The most distinctive feature of this site was a tyrosine on one of the target's loops, an aromatic ring that several binder side chains could press against. The target was a nitric oxide synthase from Burkholderiales, and the sequence used may be only one domain of it. The binder was a minibinder of 64 residues. Nothing here was tested at the bench: the structures and the effects on binding were all computed by models.

Target sequence: MSTPSKLLILVGTMTNTAEYVAQAIEMDCADLVSSIEVRLMDGLGIQVFEEDALYVICTSTYGAGDVPDNARHLYESLASEPKYLGSVRYGVIALGDSVYPQTFCNGGLRFDERLADLGAVRIGEVFRHDASAGTEPEVVCTAWAREWLAFALNATT

Starting binder sequence: PLTEVEEQIVDFFLENDEEIDARLGQDDLEEVAEDFWREFVRETGAETTVEAFEAVLNRFYFIQ

The two are predicted to dock like this:
């Protein structure tokens, strides 16, 4: 069996928006997979990617395009304790604000770059949510996640 | 879209990011905003209140 029965959503957040998005996905997508876990990135290291799961990186952007505070340890571990992640399959929900075009969604994009550099395979495109769009992030991110998860489960079979 | 003053504020954040980020790790948003608002107005002469400056600071650092 090559298809994980678990989705693990790793959350980077300063003000809880990414956590609320992840929780909405957990509630809405429960019919698609045996298990969905929302896990805050606090204190995590690269070893989190050893689990038998599909991963979603769900993170906001801090300041000038940095990862949120609770994501710092995990993010740094991808550079300081590198290992090959070739069996890892993941998606990205990157929150940002287009009024800052130079750094738009860079929190999630920085994670994507480091995971790809270690051999992890992104399924689909990075999903970018724009705080200036006037849409509810829980609604639009959940709609994306439902289609993504269905696609990812089929792609990994 | 950002106003012209708000664009100047964001440029200031980008130019001073390391110092502002360090202060946000140590001090309340309001204290950090007041200190950097004074510096911003001194350097640019822009007409803006500390409250308006703080709102942009909060949005730029925390709301994305």
């Amino acid at each position: 069996m090559s298809t994980p029965s678990k989705l693990l959503i790793l959350v980077g957040t300063m003000t809880n928006t990414a956590e609320y998005v992840a929780q909405a996905i957990e509630m809405d997508c429960a019919d698609l997979v045996s298990s969905i876990e929302v896990r805050l990135m606090d204190g995590l290291g690269i070893q989190v990617f050893e689990e038998d799961a599909l991963y979603v990186i769900c993170t906001s952007t801090y300041g000038a395009g940095d990862v949120p505070d609770n994501a710092r340890h995990l993010y740094e571990s991808l550079a300081s304790e590198p290992k090959y992640l070739g069996s890892v399959r993941y998606g990205v929900i990157a929150l940002g604000d287009s009024v800052y075009p130079q750094t738009f969604c860079n929190g999630g994009l920085r994670f994507d770059e480091r995971l790809a550099d270690l051999g992890a395979v992104r399924i689909g495109e990075v999903f970018r949510h724009d705080a200036s769009a006037g849409t509810e992030p829980e609604v639009v991110c959940t709609a994306w996640a439902r289609e993504w998860l269905a696609f990812a489960l089929n792609a990994t079979t | 879209p950002l106003t012209e003053v708000e664009e100047q504020i964001v440029d200031f954040f980008l130019e001073n990011d390391e110092e502002i980020d360090a202060r946000l790790g140590q001090d309340d948003l309001e204290e950090v905003a007041e200190d950097f608002w004074r510096e911003f107005v001194r350097e640019t002469g822009a007409e803006t209140t500390v409250e308006a400056f703080e709102a942009v600071l909060n949005r730029f650092y925390f709301i994305q």

That tyrosine was the target's Y100. Around it, the site was built mostly from loops: M14 and T15, the stretch from S60 to A64, D66, the run from D97 to T103, and A131 with S132. L95 and G96 came from a strand. The surface was therefore mixed, with aromatic rings, small residues, exposed backbone and two acidic side chains, D66 and D97.

In the starting model, the binder met this surface with helix 1 and with the end of helix 3 and the short tail after it. From helix 1, V10 lay against Y100, L14 and D17 against A64, and D21 hydrogen-bonded to the target's Y62. From helix 3, R59 formed a salt bridge with D97, F60 covered G63, A64 and Y100, and Y61 and F62 continued along the neighboring loops. In the tail, Q64 bonded to T61, G63 and G96. Near the other end of the chain, L2 touched V99.

Each design below changed the running best, which at first was the starting binder.

**Design 1: Q64Y**

Q64Y replaced the last residue of the binder's tail, and the design was predicted to bind much more weakly than the running best. Q64 had paired its backbone with T61 and G96, and its side chain had bonded to the backbone of G63 while resting on Y100. Y64 gave all of that up. It lay among T17, L95, H129, A131 and P137 instead, with a hydrogen bond to H129. The likely reason is size: the bulky ring could not take the place of the slimmer amide. The running best stayed as it was.

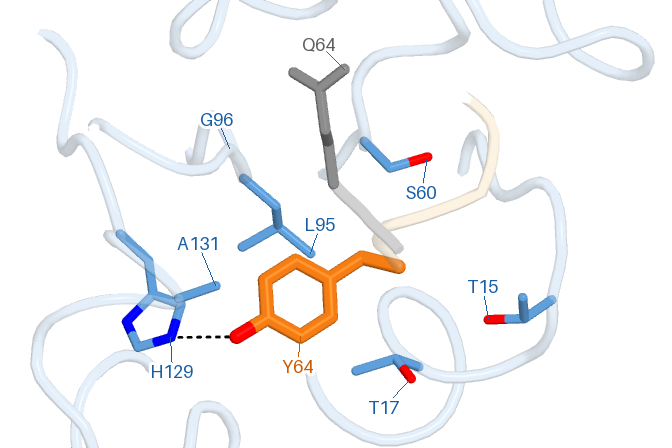
Close-up of Q64Y, with the old side chain in gray, the new one in orange and target residues including T17, L95 and H129 in blue; the old binder is laid onto the new pose. Only one of the repeated predictions is pictured each time, with dashes for its possible hydrogen bonds; only those that persist from model to model count as bonds in the text.

**Design 2: E34R with Q64Y**

E34R, on helix 2, was combined with Q64Y, and predicted affinity decreased. Neither E34 nor R34 had a steady contact with the target, so the interface offered no account of what the charge reversal did. Y64 made the same move as before, toward H129 and away from T61, G63, G96 and Y100. R59 also lost its hydrogen bond to S132. Because Q64Y had already weakened predicted binding alone, it probably accounted for much of this loss too. Neither change was kept.

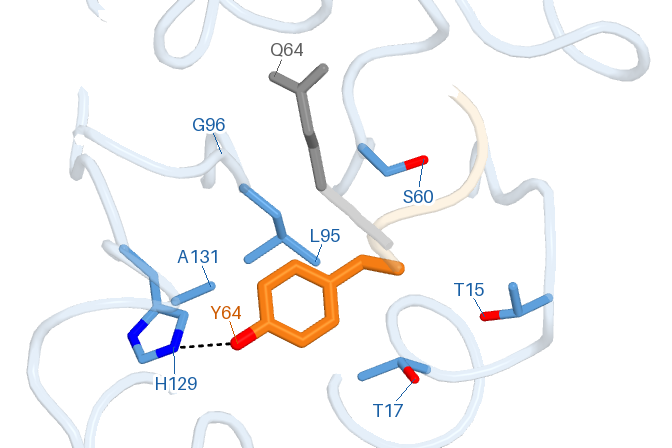
Close-up of Q64Y, with target residues including T17, L95 and H129; the old binder is laid onto the new pose.

**Design 3: L2S with D21S**

L2S, in the loop before helix 1, and D21S, on helix 1, were made together, and the pair was predicted to bind much more weakly. L2 had lain against V99, while S2 held no steady contact. S21 kept a hydrogen bond to the target's Y62 but no longer rested against its ring, although it did remove a negative charge from near D66. Both serines were smaller than what they replaced, so lost coverage is a fair inference. The shares of the two changes could not be separated, and both were dropped.

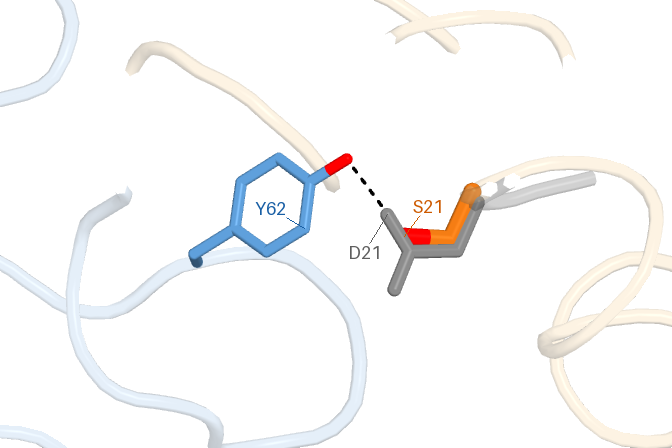
Close-up of D21S beside the target's Y62.

**Design 4: D17I**

With D17I, in helix 1, predicted affinity decreased sharply. D17 had rested against A64, a small residue that offers little to hold. I17 only just reached the same alanine. The change swapped a charged, water-loving side chain for a greasy one that found no better partner, which may be why it cost so much. D17 remained in the running best.

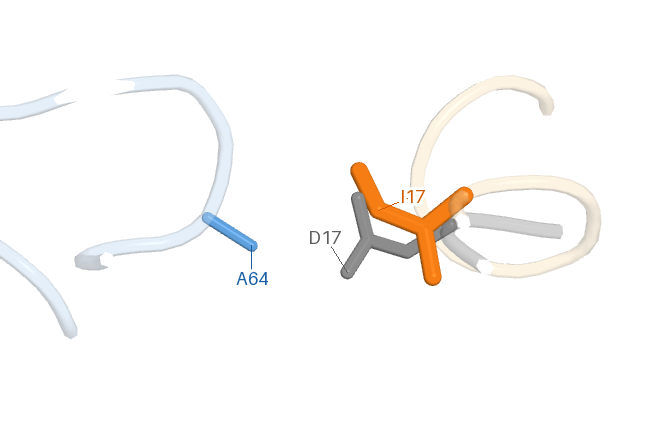
Close-up of D17I beside the target's A64.

**Design 5: F60I**

F60I, near the end of helix 3, was predicted to bind much more weakly. F60 had spread over G63, A64 and Y100, whereas I60 kept only G63, along with the backbone pairing there. Nearby, Y61 lost its own backbone pairing with G63, F62 came away from the target's Y62, and Q64 traded its backbone bond with G96 for a side-chain bond to the backbone of D97. Isoleucine is smaller than phenylalanine and has no ring, so it probably covered this patch less well. F60 stayed.

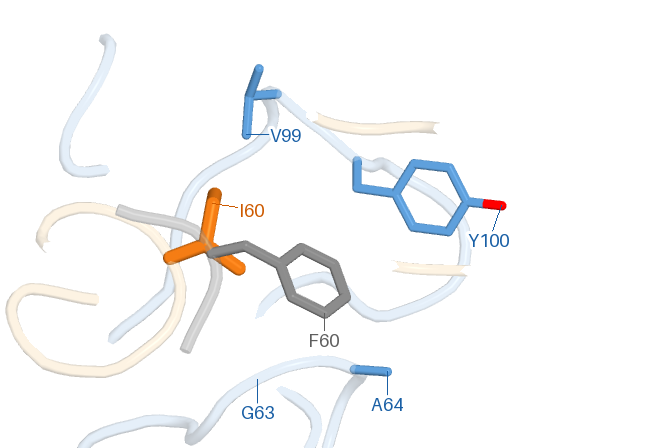
Close-up of F60I, with the target's G63, A64, V99 and Y100.

**Design 6: F62Y**

F62Y, at the end of helix 3, was predicted to bind more tightly than the running best. The new ring kept its place against M14 and the target's Y62. The backbone hydrogen bond from this position to T15 was absent from the new model, so the listed contacts did not explain the gain. Tyrosine keeps the aromatic ring and adds a hydroxyl, which may have suited this partly polar edge better. F62Y was carried forward into the running best.

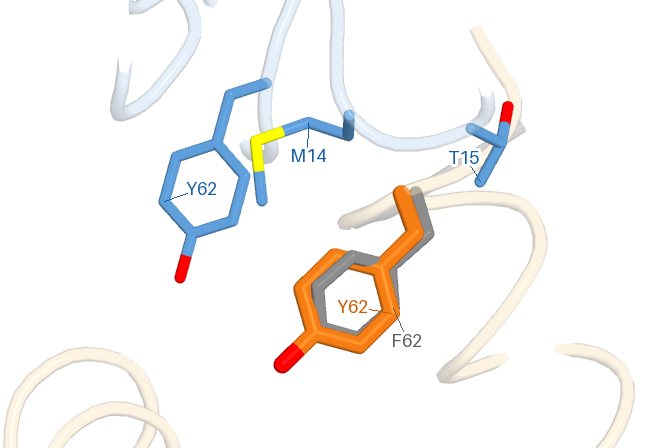
Close-up of F62Y, with the target's M14, T15 and Y62.

**Design 7: D17M with L24Q**

D17M and L24Q, both on helix 1, were tried together, and the design was predicted to bind much more weakly. In the running best, D17 only just reached A64, and L24 only grazed the target's Y62. The model did not settle on a trustworthy placement for the changed binder, so its contacts could not be used to explain the loss. M17, like I17 before it, put a greasy side chain where a charged one had been, but L24Q was present too and the blame stayed shared. Both were dropped.

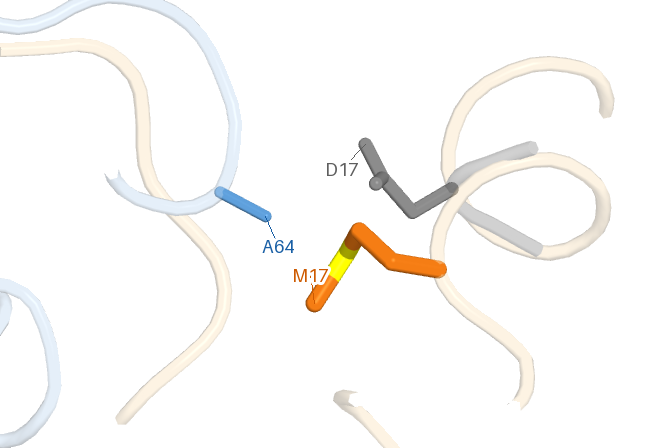
Close-up of D17M beside the target's A64.

**Design 8: L14K with R59Q**

L14K, on helix 1, and R59Q, on helix 3, together brought a large drop in predicted affinity. The whole binder shifted on the target. K14 moved from the edge of A64 to the edge of Q102. Q59 still hydrogen-bonded to D97 and now lay against Y100, but the salt bridge to D97 and the bond to S132 were gone. Y61 also lost its backbone pairing with G63. A neutral glutamine cannot replace arginine's charge opposite D97, a plausible part of the loss, though L14K may have contributed. The running best kept L14 and R59.

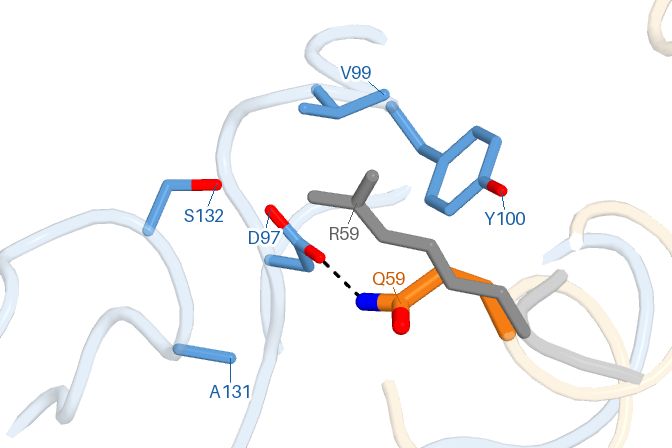
Close-up of R59Q, with target residues including D97, Y100 and S132.

**Design 9: L2F with Y61F**

L2F, in the first loop, and Y61F, on helix 3, were paired, and the result was predicted to bind much more weakly. This came despite added contacts: F2 reached Y100 and P101 as well as V99, D17 settled against A64, and R59 against Y100. F61 kept its place on the target's Y62 and G63, including the backbone pairing. The contacts therefore did not explain the loss, and the pairing hid which change mattered more. Neither was carried forward.

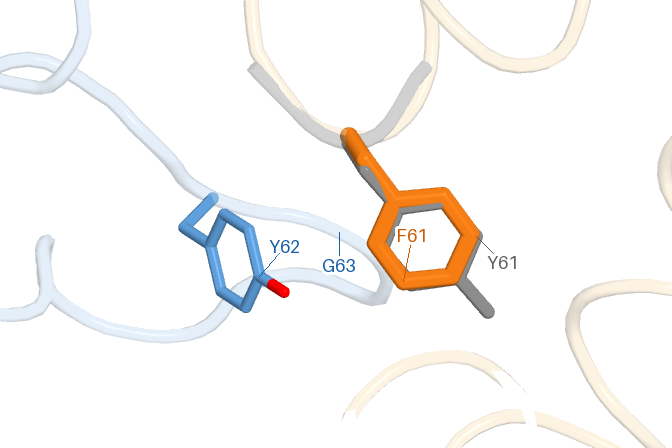
Close-up of Y61F, with the target's Y62 and G63.

**Design 10: D21E**

D21E, on helix 1, lengthened an acidic side chain, and predicted affinity decreased by a large margin. D21 had hydrogen-bonded to the target's Y62 and rested against it. E21 still rested there but lost the hydrogen bond, and its negative charge remained close to D66. L14 and D17 both gained contact with A64, without making up the difference. The extra length probably spoiled a fit that the shorter acid had managed. D21 stayed.

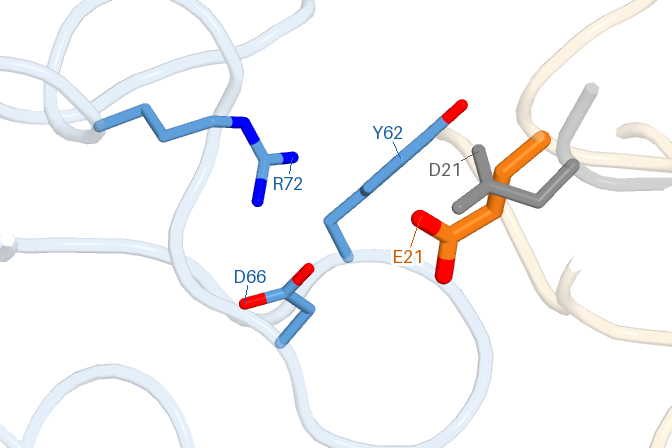
Close-up of D21E, with the target's Y62, D66 and R72.

**Design 11: Y62D**

Y62D, at the end of helix 3, was predicted to bind much more weakly. The binder's Y62 had pressed its ring against M14 and the target's own Y62. With D62 the model gave no dependable placement, so there were no contacts from which to read the loss. A small, charged side chain could hardly do the work of a ring there, which is the simplest inference. The running best kept its tyrosine.

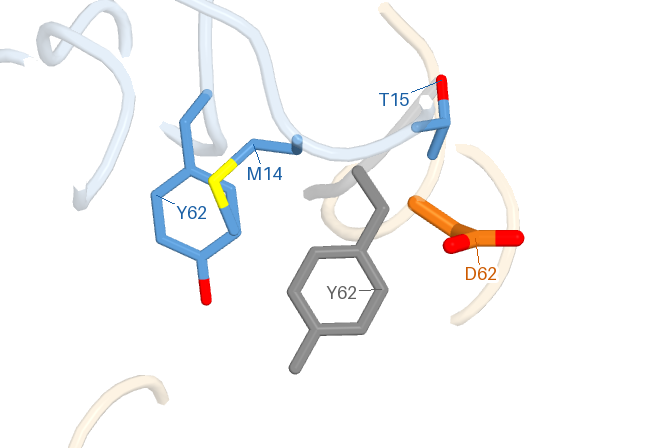
Close-up of Y62D, with the target's M14, T15 and Y62.

**Design 12: L14Y**

L14Y, on helix 1, was predicted to bind much more tightly than the running best. L14 had only skimmed A64. Y14 lay against A64, Q102 and T103, and formed a hydrogen bond to T103. The binder's Y62 also regained its backbone hydrogen bond to T15. A larger ring carrying a hydroxyl probably suited this spot because it could cover the loop and bond to it as well. L14Y joined F62Y in the running best.

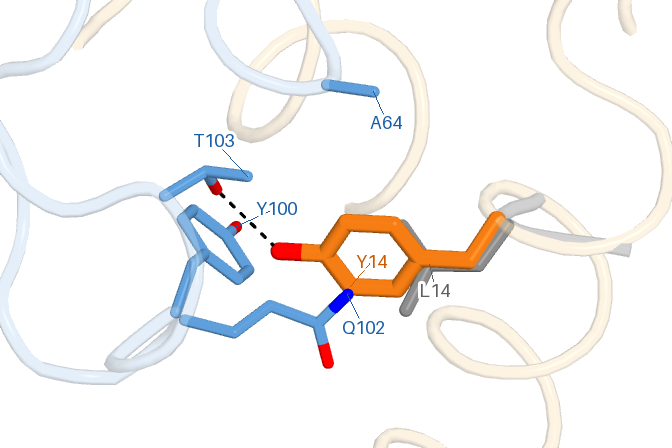
Close-up of L14Y, with the target's A64, Y100, Q102 and T103.

**Design 13: Y61F**

Y61F, on helix 3, was now made alone, and the design was predicted to bind more weakly. F61 kept every contact that Y61 had made with the target's Y62 and G63. Elsewhere, R59 gained contact with V99 and F60 gained a backbone bond to Y100, while the binder's Y62 lost its backbone bond to T15. The only group removed was a hydroxyl, so its polarity may have mattered, but no listed contact showed how. Y61 was retained.

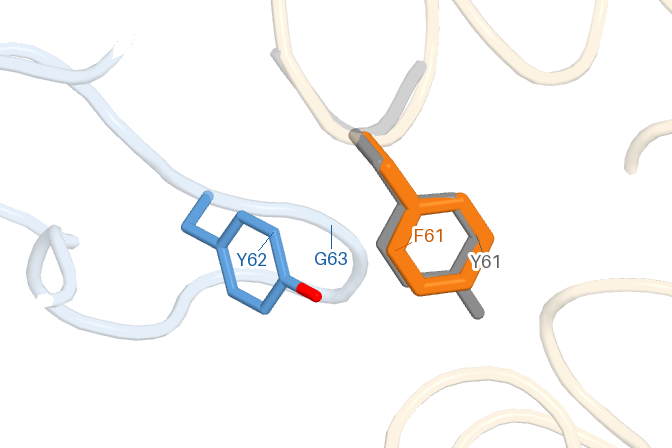
Close-up of Y61F, with the target's Y62 and G63.

**Design 14: F60Y**

F60Y, on helix 3, added a hydroxyl to the ring, and predicted affinity fell steeply. Y60 held the same contacts as F60, with G63, A64 and Y100. The visible damage was at Y14, which came away from Q102 and T103 and lost its hydrogen bond to T103. The added polar group may have been hard to accommodate in this patch, disturbing its surroundings. F60 stayed in the running best.

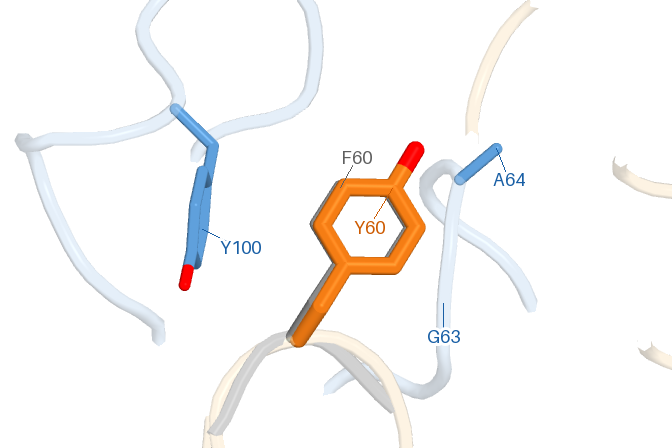
Close-up of F60Y, with the target's G63, A64 and Y100.

**Design 15: V10W with Y14Q**

V10W and Y14Q, both on helix 1, were predicted to bind much more weakly together. W10 still lay against Y100, as V10 had. Q14 only brushed Q102, giving up A64, T103 and the hydrogen bond to T103, and the binder's Y62 lost its backbone bond to T15. Glutamine has no ring to cover the loop, a likely part of the loss, but the larger W10 could not be cleared. Both changes were dropped.

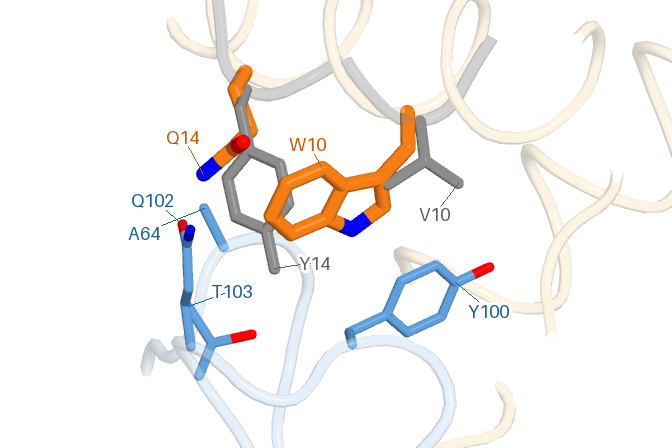
Close-up of V10W and Y14Q, with the target's A64, Y100, Q102 and T103.

**Design 16: Q64D**

Q64D, at the tail, was predicted to bind much more weakly. D64 turned to T15, S60 and T17, forming hydrogen bonds with the first two, and abandoned T61, G63, G96 and Y100. R59 gained contact with V99 and Y100, and I63 with D97. Against that, Y14 lost its bond to T103, F60 its backbone pairing with G63, and the binder's Y62 its backbone bond to T15. Aspartate is shorter than glutamine and charged, so it probably could not hold the original arrangement. Q64 was kept.

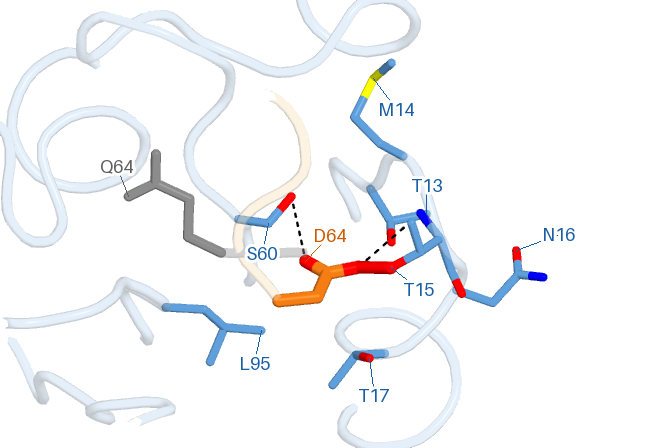
Close-up of Q64D, with target residues including T15, T17 and S60.

**Design 17: L24F**

L24F, on helix 1, was predicted to bind more weakly. L24 had only grazed the target's Y62, and F24 did no better. The binder's Y62 lost its backbone bond to T15. The larger ring brought bulk without a firmer hold, which may be why it did not help. L24 remained.

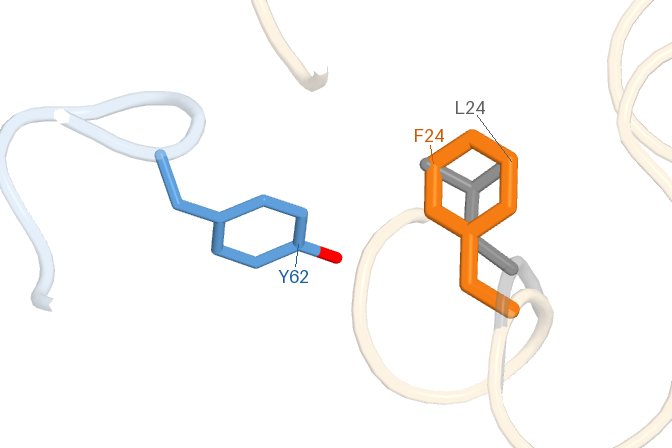
Close-up of L24F beside the target's Y62.

**Design 18: R42A with I63L**

R42A, on helix 2, and I63L, in the tail, were made together, and predicted affinity increased. Position 42 had no steady contact with the target before or after. L63 skimmed A131 as well as T15, where I63 had only skimmed T15, and R59 gained contact with V99. These were small differences, and they did not fully explain the gain or show which change brought it. Both were carried forward.

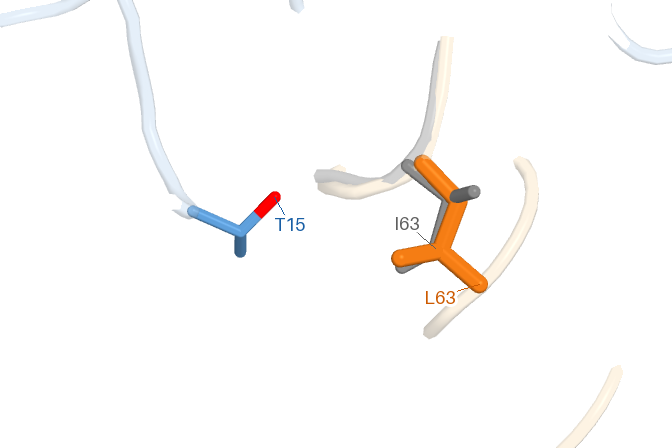
Close-up of I63L beside the target's T15.

**The final design**

The last running best was the best overall. It carried L14Y, R42A, F62Y and I63L, and was predicted to bind much more tightly than the starting binder.

Final binder sequence: PLTEVEEQIVDFFYENDEEIDARLGQDDLEEVAEDFWREFVAETGAETTVEAFEAVLNRFYYLQ

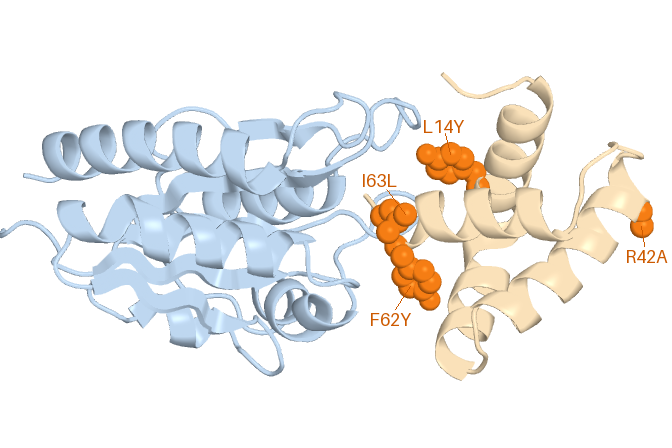
The whole final complex, with the target in pale blue, the binder in pale orange and the side chains that differ from the start as orange spheres.

**What this target wants from a binder**

The predictions favored a binder that covered the target's loops with rings at the end of helix 3 and in the middle of helix 1. Position 60 called for phenylalanine: isoleucine and tyrosine were both much weaker in the models. Position 62 favored tyrosine over phenylalanine, and aspartate was heavily penalized. Position 61 also favored tyrosine, since phenylalanine weakened predicted binding when tried alone. At position 14, tyrosine was the clear preference over leucine, reaching A64, Q102 and T103. Lysine and glutamine there appeared only in weaker pairs, so their own costs remained uncertain.

The polar positions were just as particular. The tail favored glutamine at position 64, where tyrosine and aspartate both lost its bonds to T61, G63 and G96. Position 21 favored aspartate beside the target's Y62. Glutamate was much weaker, and serine was weaker in a pair with L2S. Position 17 favored aspartate over isoleucine, with methionine less certain because L24Q came with it. Arginine at 59 suited the acidic D97, though its replacement was tested only alongside L14K.

Some lessons stayed open. Leucine at position 2 and valine at 10 were altered only in pairs, so keeping them was a cautious choice. Phenylalanine at 24 was not favored. The gain from R42A and I63L belonged to the pair. For a new binder, the predictions favored keeping the aromatic cover, the arginine opposite D97 and the glutamine tail, and avoiding greasy side chains at 17, a longer acid at 21 and extra bulk or charge at 64.